Side-chain requirements of a minibinder against a zinc finger/thioredoxin domain protein

A phenylalanine on a target helix, with an isoleucine and several arginines nearby, is the most distinctive residue of the site examined here. The target is a zinc finger/thioredoxin putative domain-containing protein from Nitrobacteraceae, possibly a single domain of it, and the binder is a minibinder of 70 residues.

Target sequence: MSCDDKVKIRCPACTRIFRERASRVRDGAEVNCLNCNKLIVLTKETDDSFLRRALKAAREIRAAKDAAVHAATYSGAASASKRETP

Starting binder sequence: DFYEFMNMSKDEQKQFLKDMIARIMRRIDNRIMKFLEKNGLASDRTVDMVMMIGQRIVDELHRMVDRLLQ

Folding the sequences together gives this model.
């Protein structure tokens, strides 16, 4: 798994691609393009398919991390609970 | 118009053309992506290909602008 948890953003003004942390790529957030410095508004209502995809990918990364933490926690506890021998 | 363009510095002319190229490519790529999405063809690999080809085309055209105006 990626240790950086980053997604690709394609700037809608200059088309340069840069990587940003999934924690920063959220609906309603703003980031500056590393190439042209223009403000990129990250909204689900954008008509830019690449920004929509970046928002989706970031949500999936965050959800996968939460699920992995939850599974690891419950697996250890559930294993201890489930050992019911007669 | 052409009078405003002619009065720009070389650097301003380059940036104006580069910005126009990027805007045109953005519109094309968005139309391609909407077509792929509506037809169920927008896999991760297909989307990466559209991004990569689009960026390569823009890079080449930007390089041509640099050469032609210098």
């Amino acid at each position: 798994m990626s240790c950086d948890d980053k997604v690709k953003i394609r700037c809608p003004a200059c088309t340069r691609i840069f990587r940003e942390r999934a924690s920063r790529v959220r609906d309603g957030a703003e980031v500056n393009c590393l190439n042209c410095n223009k403000l990129i508004v990250l909204t689900k209502e954008t008509d830019d398919s690449f920004l929509r995809r970046a928002l989706k990918a970031a949500r999936e990364i965050r959800a996968a991390k939460d699920a992995a933490v939850h599974a690891a926690t419950y697996s250890g506890a559930a294993s201890a609970s489930k050992r019911e021998t007669p | 118009d052409f009078y405003e363009f002619m009065n720009m510095s070389k650097d301003e002319q380059k940036q104006f053309l580069k910005d126009m190229i990027a805007r045109i490519m953005r519109r094309i790529d968005n139309r391609i992506m909407k077509f792929l999405e509506k037809n169920g063809l927008a896999s991760d690999r297909t989307v990466d290909m559209v991004m990569m080809i689009g960026q390569r085309i823009v890079d080449e055209l930007h390089r041509m602008v640099d050469r032609l105006l210098q």

All structures are modelled, so every effect on binding is a prediction rather than a measurement.

In the starting complex, binder residues D29 and M33 of helix 2 and V47, V50 and M51 of helix 3 gather around that phenylalanine, target F50. The binder's D29, E37, D44 and D59 form salt bridges with target R10, R52, R53 and R16, respectively. Each variant is made from, and compared with, the best design so far, called the incumbent.

1. With D29->V/D44->K, the binder is predicted to bind the target less readily. In the incumbent, D29 on helix 2 pairs with target R10 and rests against F50, while D44 on helix 3 pairs with target R53. Valine removes one negative charge and lysine reverses the other. The variant has no reliable docked position, and either change could be responsible. Neither is kept.

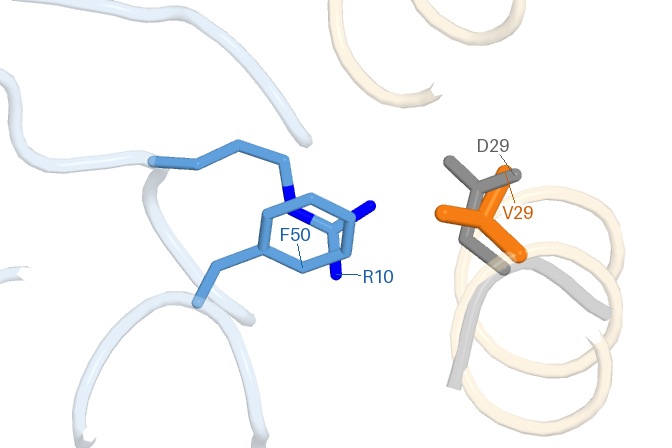
D29->V near target R10 and F50, with the variant laid onto the earlier pose, the old side chain gray, the new one orange and target residues blue. In every panel, a dashed line is a polar contact in that particular model; the text goes by what most predictions agree on, which may be fewer bonds.

2. R26->K/D48->P, applied to the starting design, yields a looser predicted binder. R26 on helix 2 originally lies against target P12 and hydrogen-bonds to its backbone, whereas binder D48 on helix 3 only grazes target K8. Lysine may fail to reproduce that bond, and proline, lacking an amide hydrogen, may distort the helix. The modelled complex is too uncertain to distinguish these explanations.

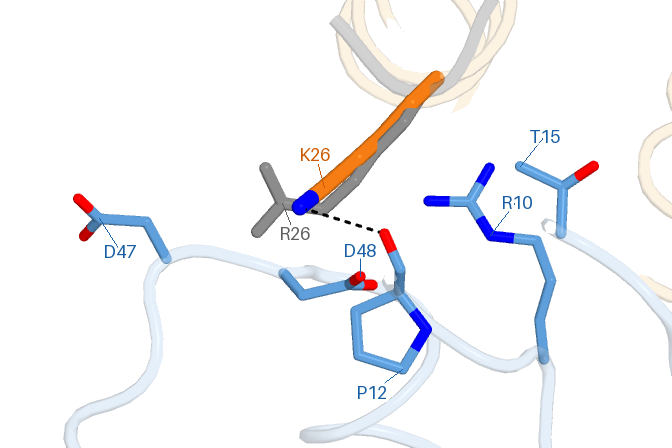
R26->K, shown with target R10, P12, T15, D47 and D48.

3. Grafting K34->R/D48->V onto the incumbent leaves its predicted grip on the target about the same. K34 on helix 2 brushes target D47 and S49, and arginine retains the charge and a faint contact with S49. Valine at binder position 48 gives up a marginal approach to target K8. Both positions seem peripheral in this pose, and the edits are not carried forward.

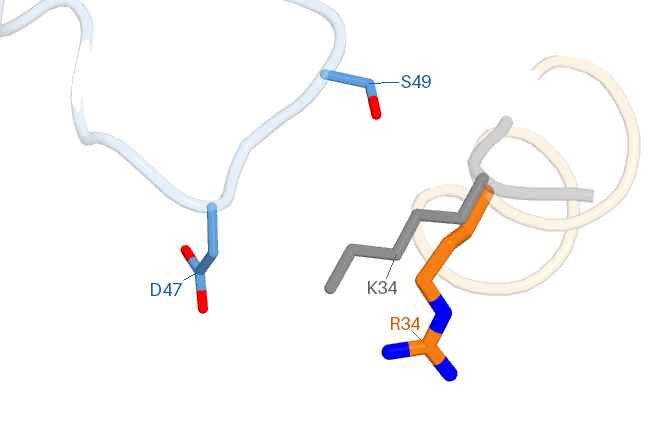
K34->R beside target D47 and S49.

4. Compared with the incumbent, the binder carrying M33->Y/M51->F shows a loss of predicted affinity. M33 on helix 2 sits against target S49 and F50, and M51 on helix 3 against I17 and F50. Methionine can bend to fit such surfaces, whereas rigid aromatic rings may crowd them. No dependable pose emerges to show which replacement fits poorly.

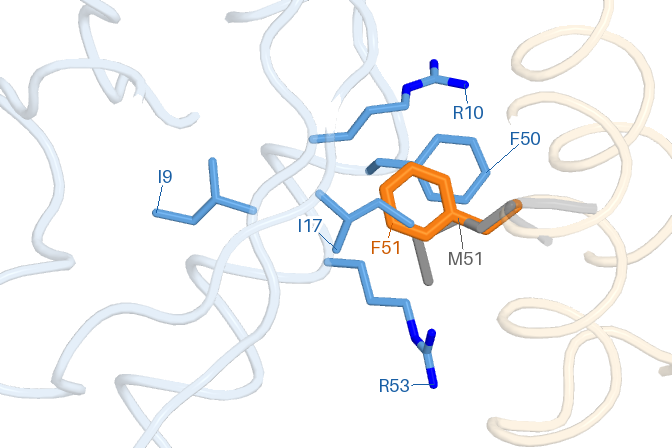
M51->F among target I9, R10, I17, F50 and R53.

5. In the presence of R26->E, computed binding appears essentially unaffected. Glutamate still leans on target P12, but cannot donate the hydrogen bond to its backbone and brings a like charge close to target D48. Elsewhere, binder Q55 gains contact with target R16. These changes may offset one another, and arginine seems dispensable here. The starting design remains the incumbent.

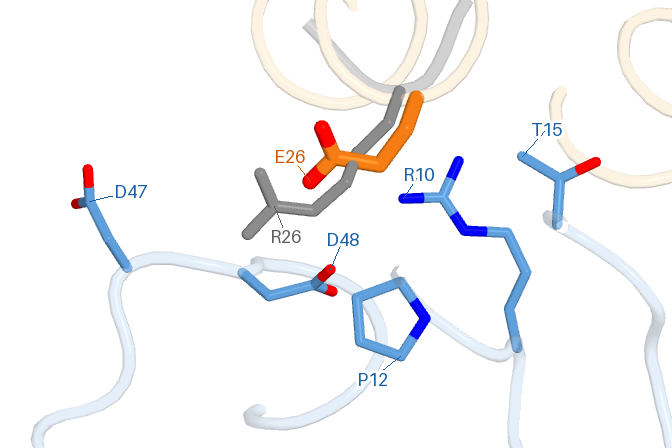
R26->E with target P12, D48 and neighbouring residues.

6. Predicted binding by the A22->D/T46->I variant resembles that of the incumbent. A22 on helix 2 skims target A13, C14 and T15, and the larger aspartate settles against C14. Position 46 on helix 3 makes no lasting target contact as either threonine or isoleucine. The closer approach to the target loop brings no evident benefit, and both edits are dropped.

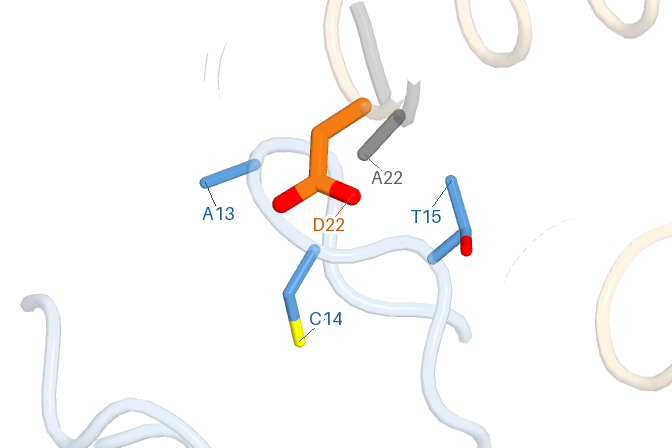
A22->D beside target A13, C14 and T15.

7. Carrying N30->Y/M51->W, the binder is expected to engage the target less readily. N30 on helix 2 originally meets target D48, and M51 lies against target I17 and F50. Both replacements add considerable bulk, and the variant cannot be placed with confidence. Together with variant 4, this suggests limited room at position 51, although neither variant tests that position alone.

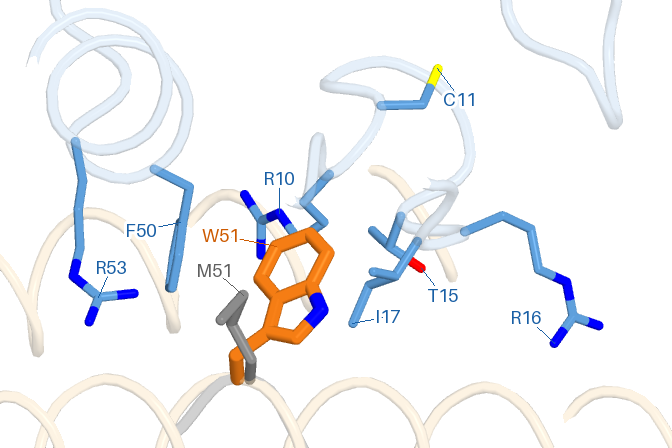
M51->W laid onto the earlier pose, with target residues including R10, I17, F50 and R53.

8. M51->I, applied alone, yields a binder predicted to be roughly equivalent to the incumbent. Isoleucine preserves the contacts with target I17 and F50. An aliphatic residue of similar volume can apparently cover this hydrophobic patch in the starting design, despite its branching. It offers no advantage, so methionine stays.

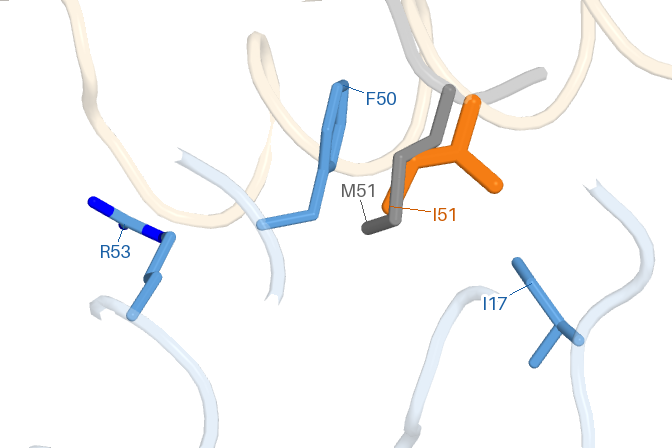
M51->I with target I17, F50 and R53.

9. Introducing R26->F/D59->S into the incumbent greatly improves its modelled grip on the target. Phenylalanine loses the hydrogen bond to the backbone of target P12 but lies against both P12 and target D48. Serine on helix 3 gives up the salt bridge to target R16. New hydrogen bonds join binder N30 to target D48 and S49, and binder Q55 to the backbone of target I17, suggesting that both helices seat better. Neither edit is isolated, and both pass into the new incumbent.

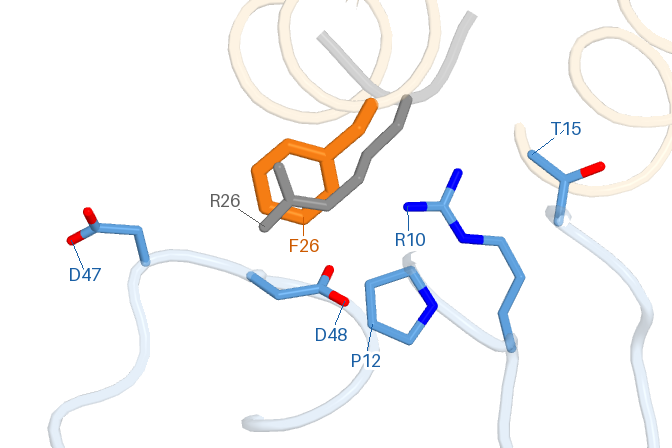
R26->F among target R10, P12, T15, D47 and D48.

10. Relative to this new incumbent, the binder carrying D48->A/M51->I shows a large loss of computed affinity. Binder D48 now forms a salt bridge with target K8, and M51 reaches target R10 as well as I17 and F50. Alanine cannot keep the bridge, and isoleucine may lack methionine's reach. The tolerance seen in variants 3 and 8 may therefore depend on the earlier pose, though no trustworthy structure shows which edit matters.

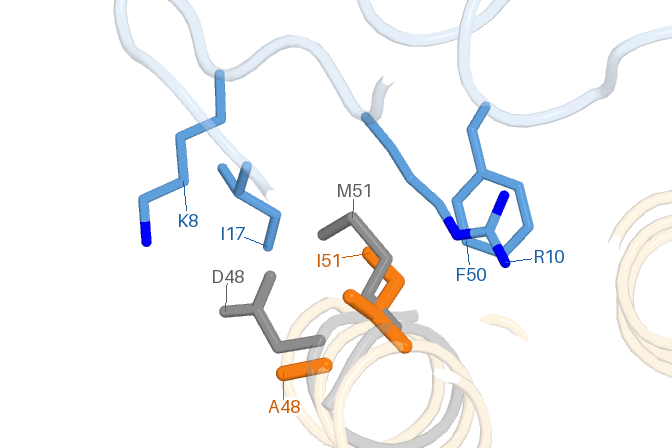
D48->A/M51->I with target K8, R10, I17 and F50.

11. With G54->H present, predicted binding appears sharply diminished. G54 on helix 3 makes only glancing contact with target T15, and the histidine variant has no well-defined placement. A plausible inference is that the absence of a side chain lets the helix approach the target strand, an arrangement that an imidazole ring disrupts. Glycine is retained.

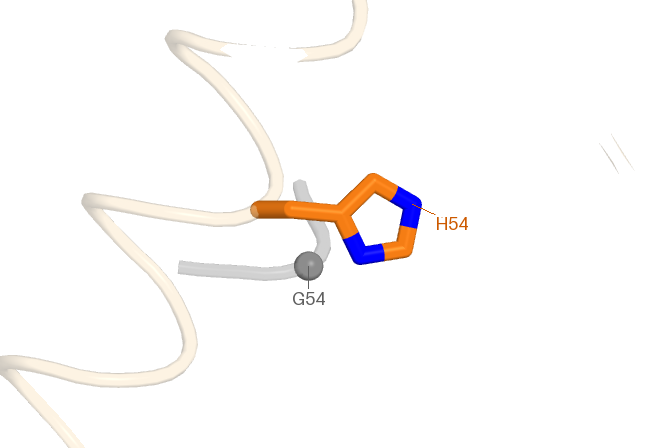
G54->H, with no target residue close enough to be drawn.

12. Modelled binding by the M33->Q/A42->I variant trails far behind that of the incumbent. M33 covers target S49 and F50, while A42, in the loop between helices 2 and 3, just reaches target R53. Glutamine would bring a polar amide to the aromatic ring, and a branched isoleucine could strain the loop. The docking is too doubtful to apportion the loss, and both edits are discarded.

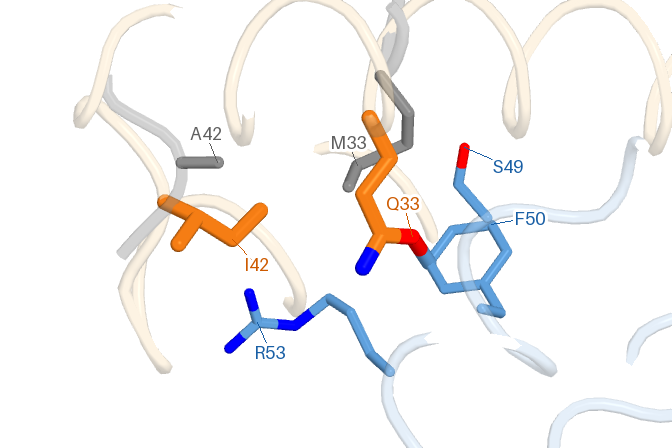
M33->Q/A42->I with target S49, F50 and R53.

13. Given R23->K/S59->D, the binder is predicted to bind the target more readily. Position 23 on helix 2 has no persistent target contact before or after. Aspartate at position 59 restores the salt bridge to target R16, which serine cannot make. That pairing is the likelier explanation, although a contribution from lysine is not excluded, and it hints that variant 9 gains despite its serine. This variant becomes the incumbent.

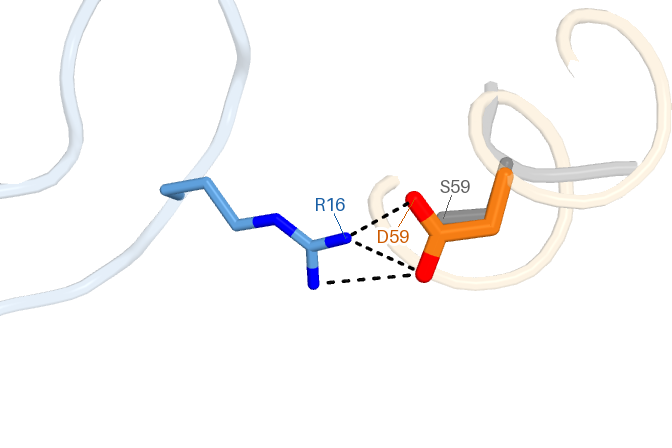
S59->D beside target R16.

14. F26->N, applied to this binder, yields a tighter predicted binder. Asparagine gives up the ring's contact with target D48, stays against P12, and hydrogen-bonds to target R10 and the P12 backbone. Its short amide can both donate and accept, which appears to suit this spot. Elsewhere, binder N30 meets target F50, E37 pairs with target R52 as in the starting design, and Q55 exchanges packing for a hydrogen bond with target R16. The gain may thus be spread across the interface, and the edit is carried forward.

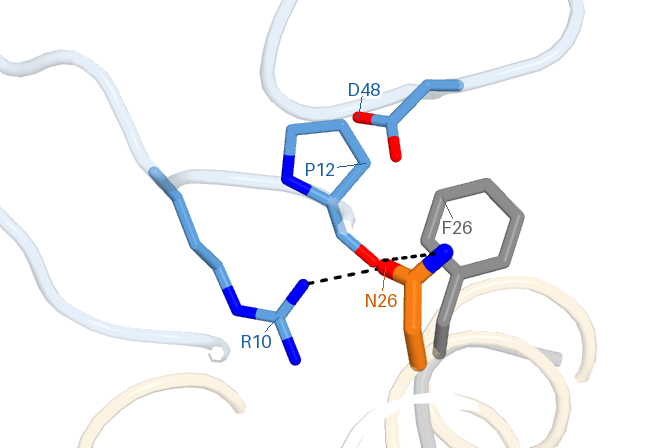
F26->N with target R10, P12 and D48.

15. Grafting A42->Q/S43->E onto the incumbent leaves its expected grip largely unchanged. Both loop residues initially make only light contact with target R53. Q42 adds a backbone hydrogen bond to it, while E43 remains at the margin despite its complementary charge. Polar contacts at an exposed edge may gain little over contacts with water. The incumbent stands.

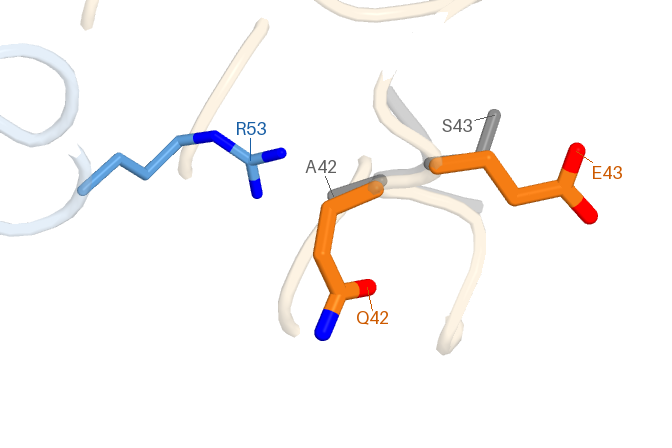
A42->Q/S43->E near target R53.

16. In comparison with the incumbent, the binder carrying N26->I/D29->F shows lower predicted affinity. Isoleucine rests on target R10 and F50, and phenylalanine on F50, but the hydrogen bonds of N26 and the salt bridge from D29 to R10 disappear. Binder D19 also loses target K38, and V47 loses F50. New contacts, including a salt bridge from binder K34 to target D47 and a backbone hydrogen bond between M51 and target R10, evidently do not compensate. The surroundings of R10 seem to prefer polar partners.

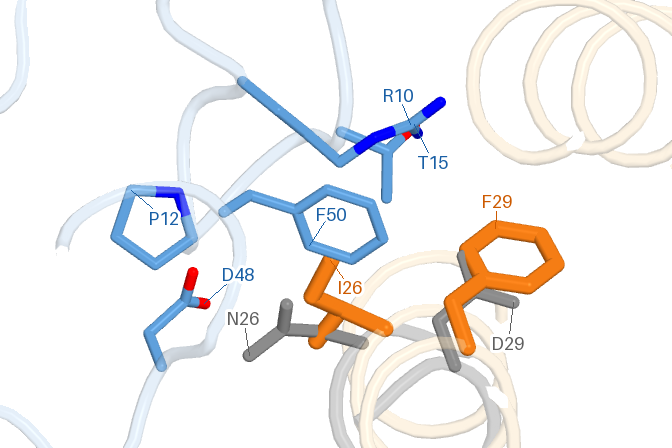
N26->I/D29->F among target R10, P12, T15, D48 and F50.

17. In the presence of N26->Q/V50->A, modelled binding appears little affected. The longer glutamine leaves target R10 and P12 for target D47 and D48, while alanine on helix 3 still touches F50. Binder N30 trades its hydrogen bond to target D48 for bonds to S49 and the D47 backbone, and M51 gains a backbone hydrogen bond with target R10. This rearrangement may replace what asparagine provides. Neither edit is adopted.

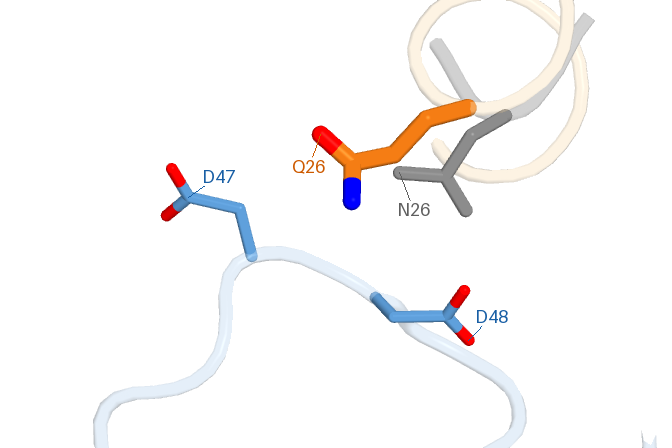
N26->Q near target D47 and D48, with the old binder laid onto the new pose.

18. Computed binding by the D29->T/M64->I variant resembles that of the incumbent. Threonine replaces the salt bridge to target R10 with a hydrogen bond and remains against F50, while position 64 on helix 3 makes no stable target contact in either form. Binder M25 gains contact with target T15, and N26 loses its bond to the P12 backbone. A neutral polar partner for R10 apparently suffices here, but the incumbent is not displaced.

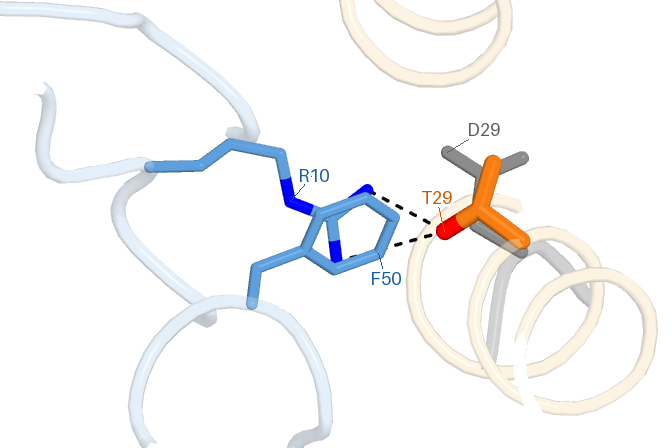
D29->T beside target R10 and F50.

The best design overall is variant 14, which has a confidently modelled interface and is predicted to bind far better than the start. Because position 59 returns to aspartate, its net edits are R23->K/R26->N.

Final binder sequence: DFYEFMNMSKDEQKQFLKDMIAKIMNRIDNRIMKFLEKNGLASDRTVDMVMMIGQRIVDELHRMVDRLLQ

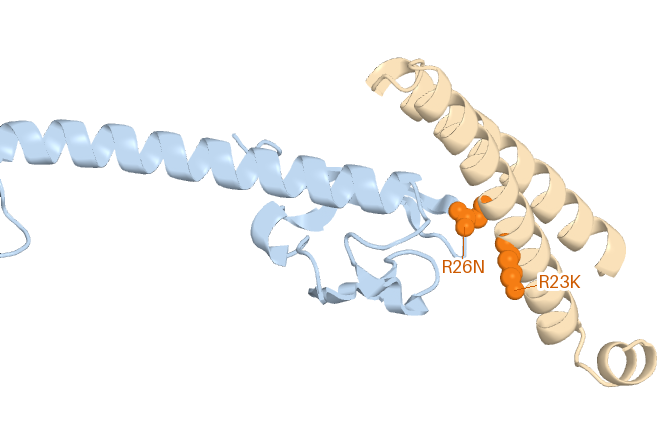
The whole final complex, with the target pale blue, the binder pale orange and the side chains that differ from the start as orange spheres.

The predictions favor a binder that surrounds target F50 and I17 with moderately sized hydrophobic side chains: methionine at positions 33 and 51, supported by V47 and V50, with alanine tolerated at 50 in one paired variant. Near target R10 and P12 they favor asparagine at position 26, the only edit to improve predicted binding on its own, although glutamine performs comparably in that paired variant. Position 29 appears to need a polar group for R10, either aspartate or threonine, while N30 and Q55 supply further hydrogen bonds.

Around this centre, the favored design sets D19, E37, D44, D48 and D59 against target K38, R52, R53, K8 and R16, respectively, though none of these salt bridges is tested alone. The clearest feature to avoid is a bulky residue such as histidine in place of G54. On the weaker evidence of paired edits, the predictions also disfavor aromatic rings at 30, 33 and 51, glutamine at 33, hydrophobic residues at 29, lysine at 44, and proline at 48 or loss of its acid once it pairs with target K8.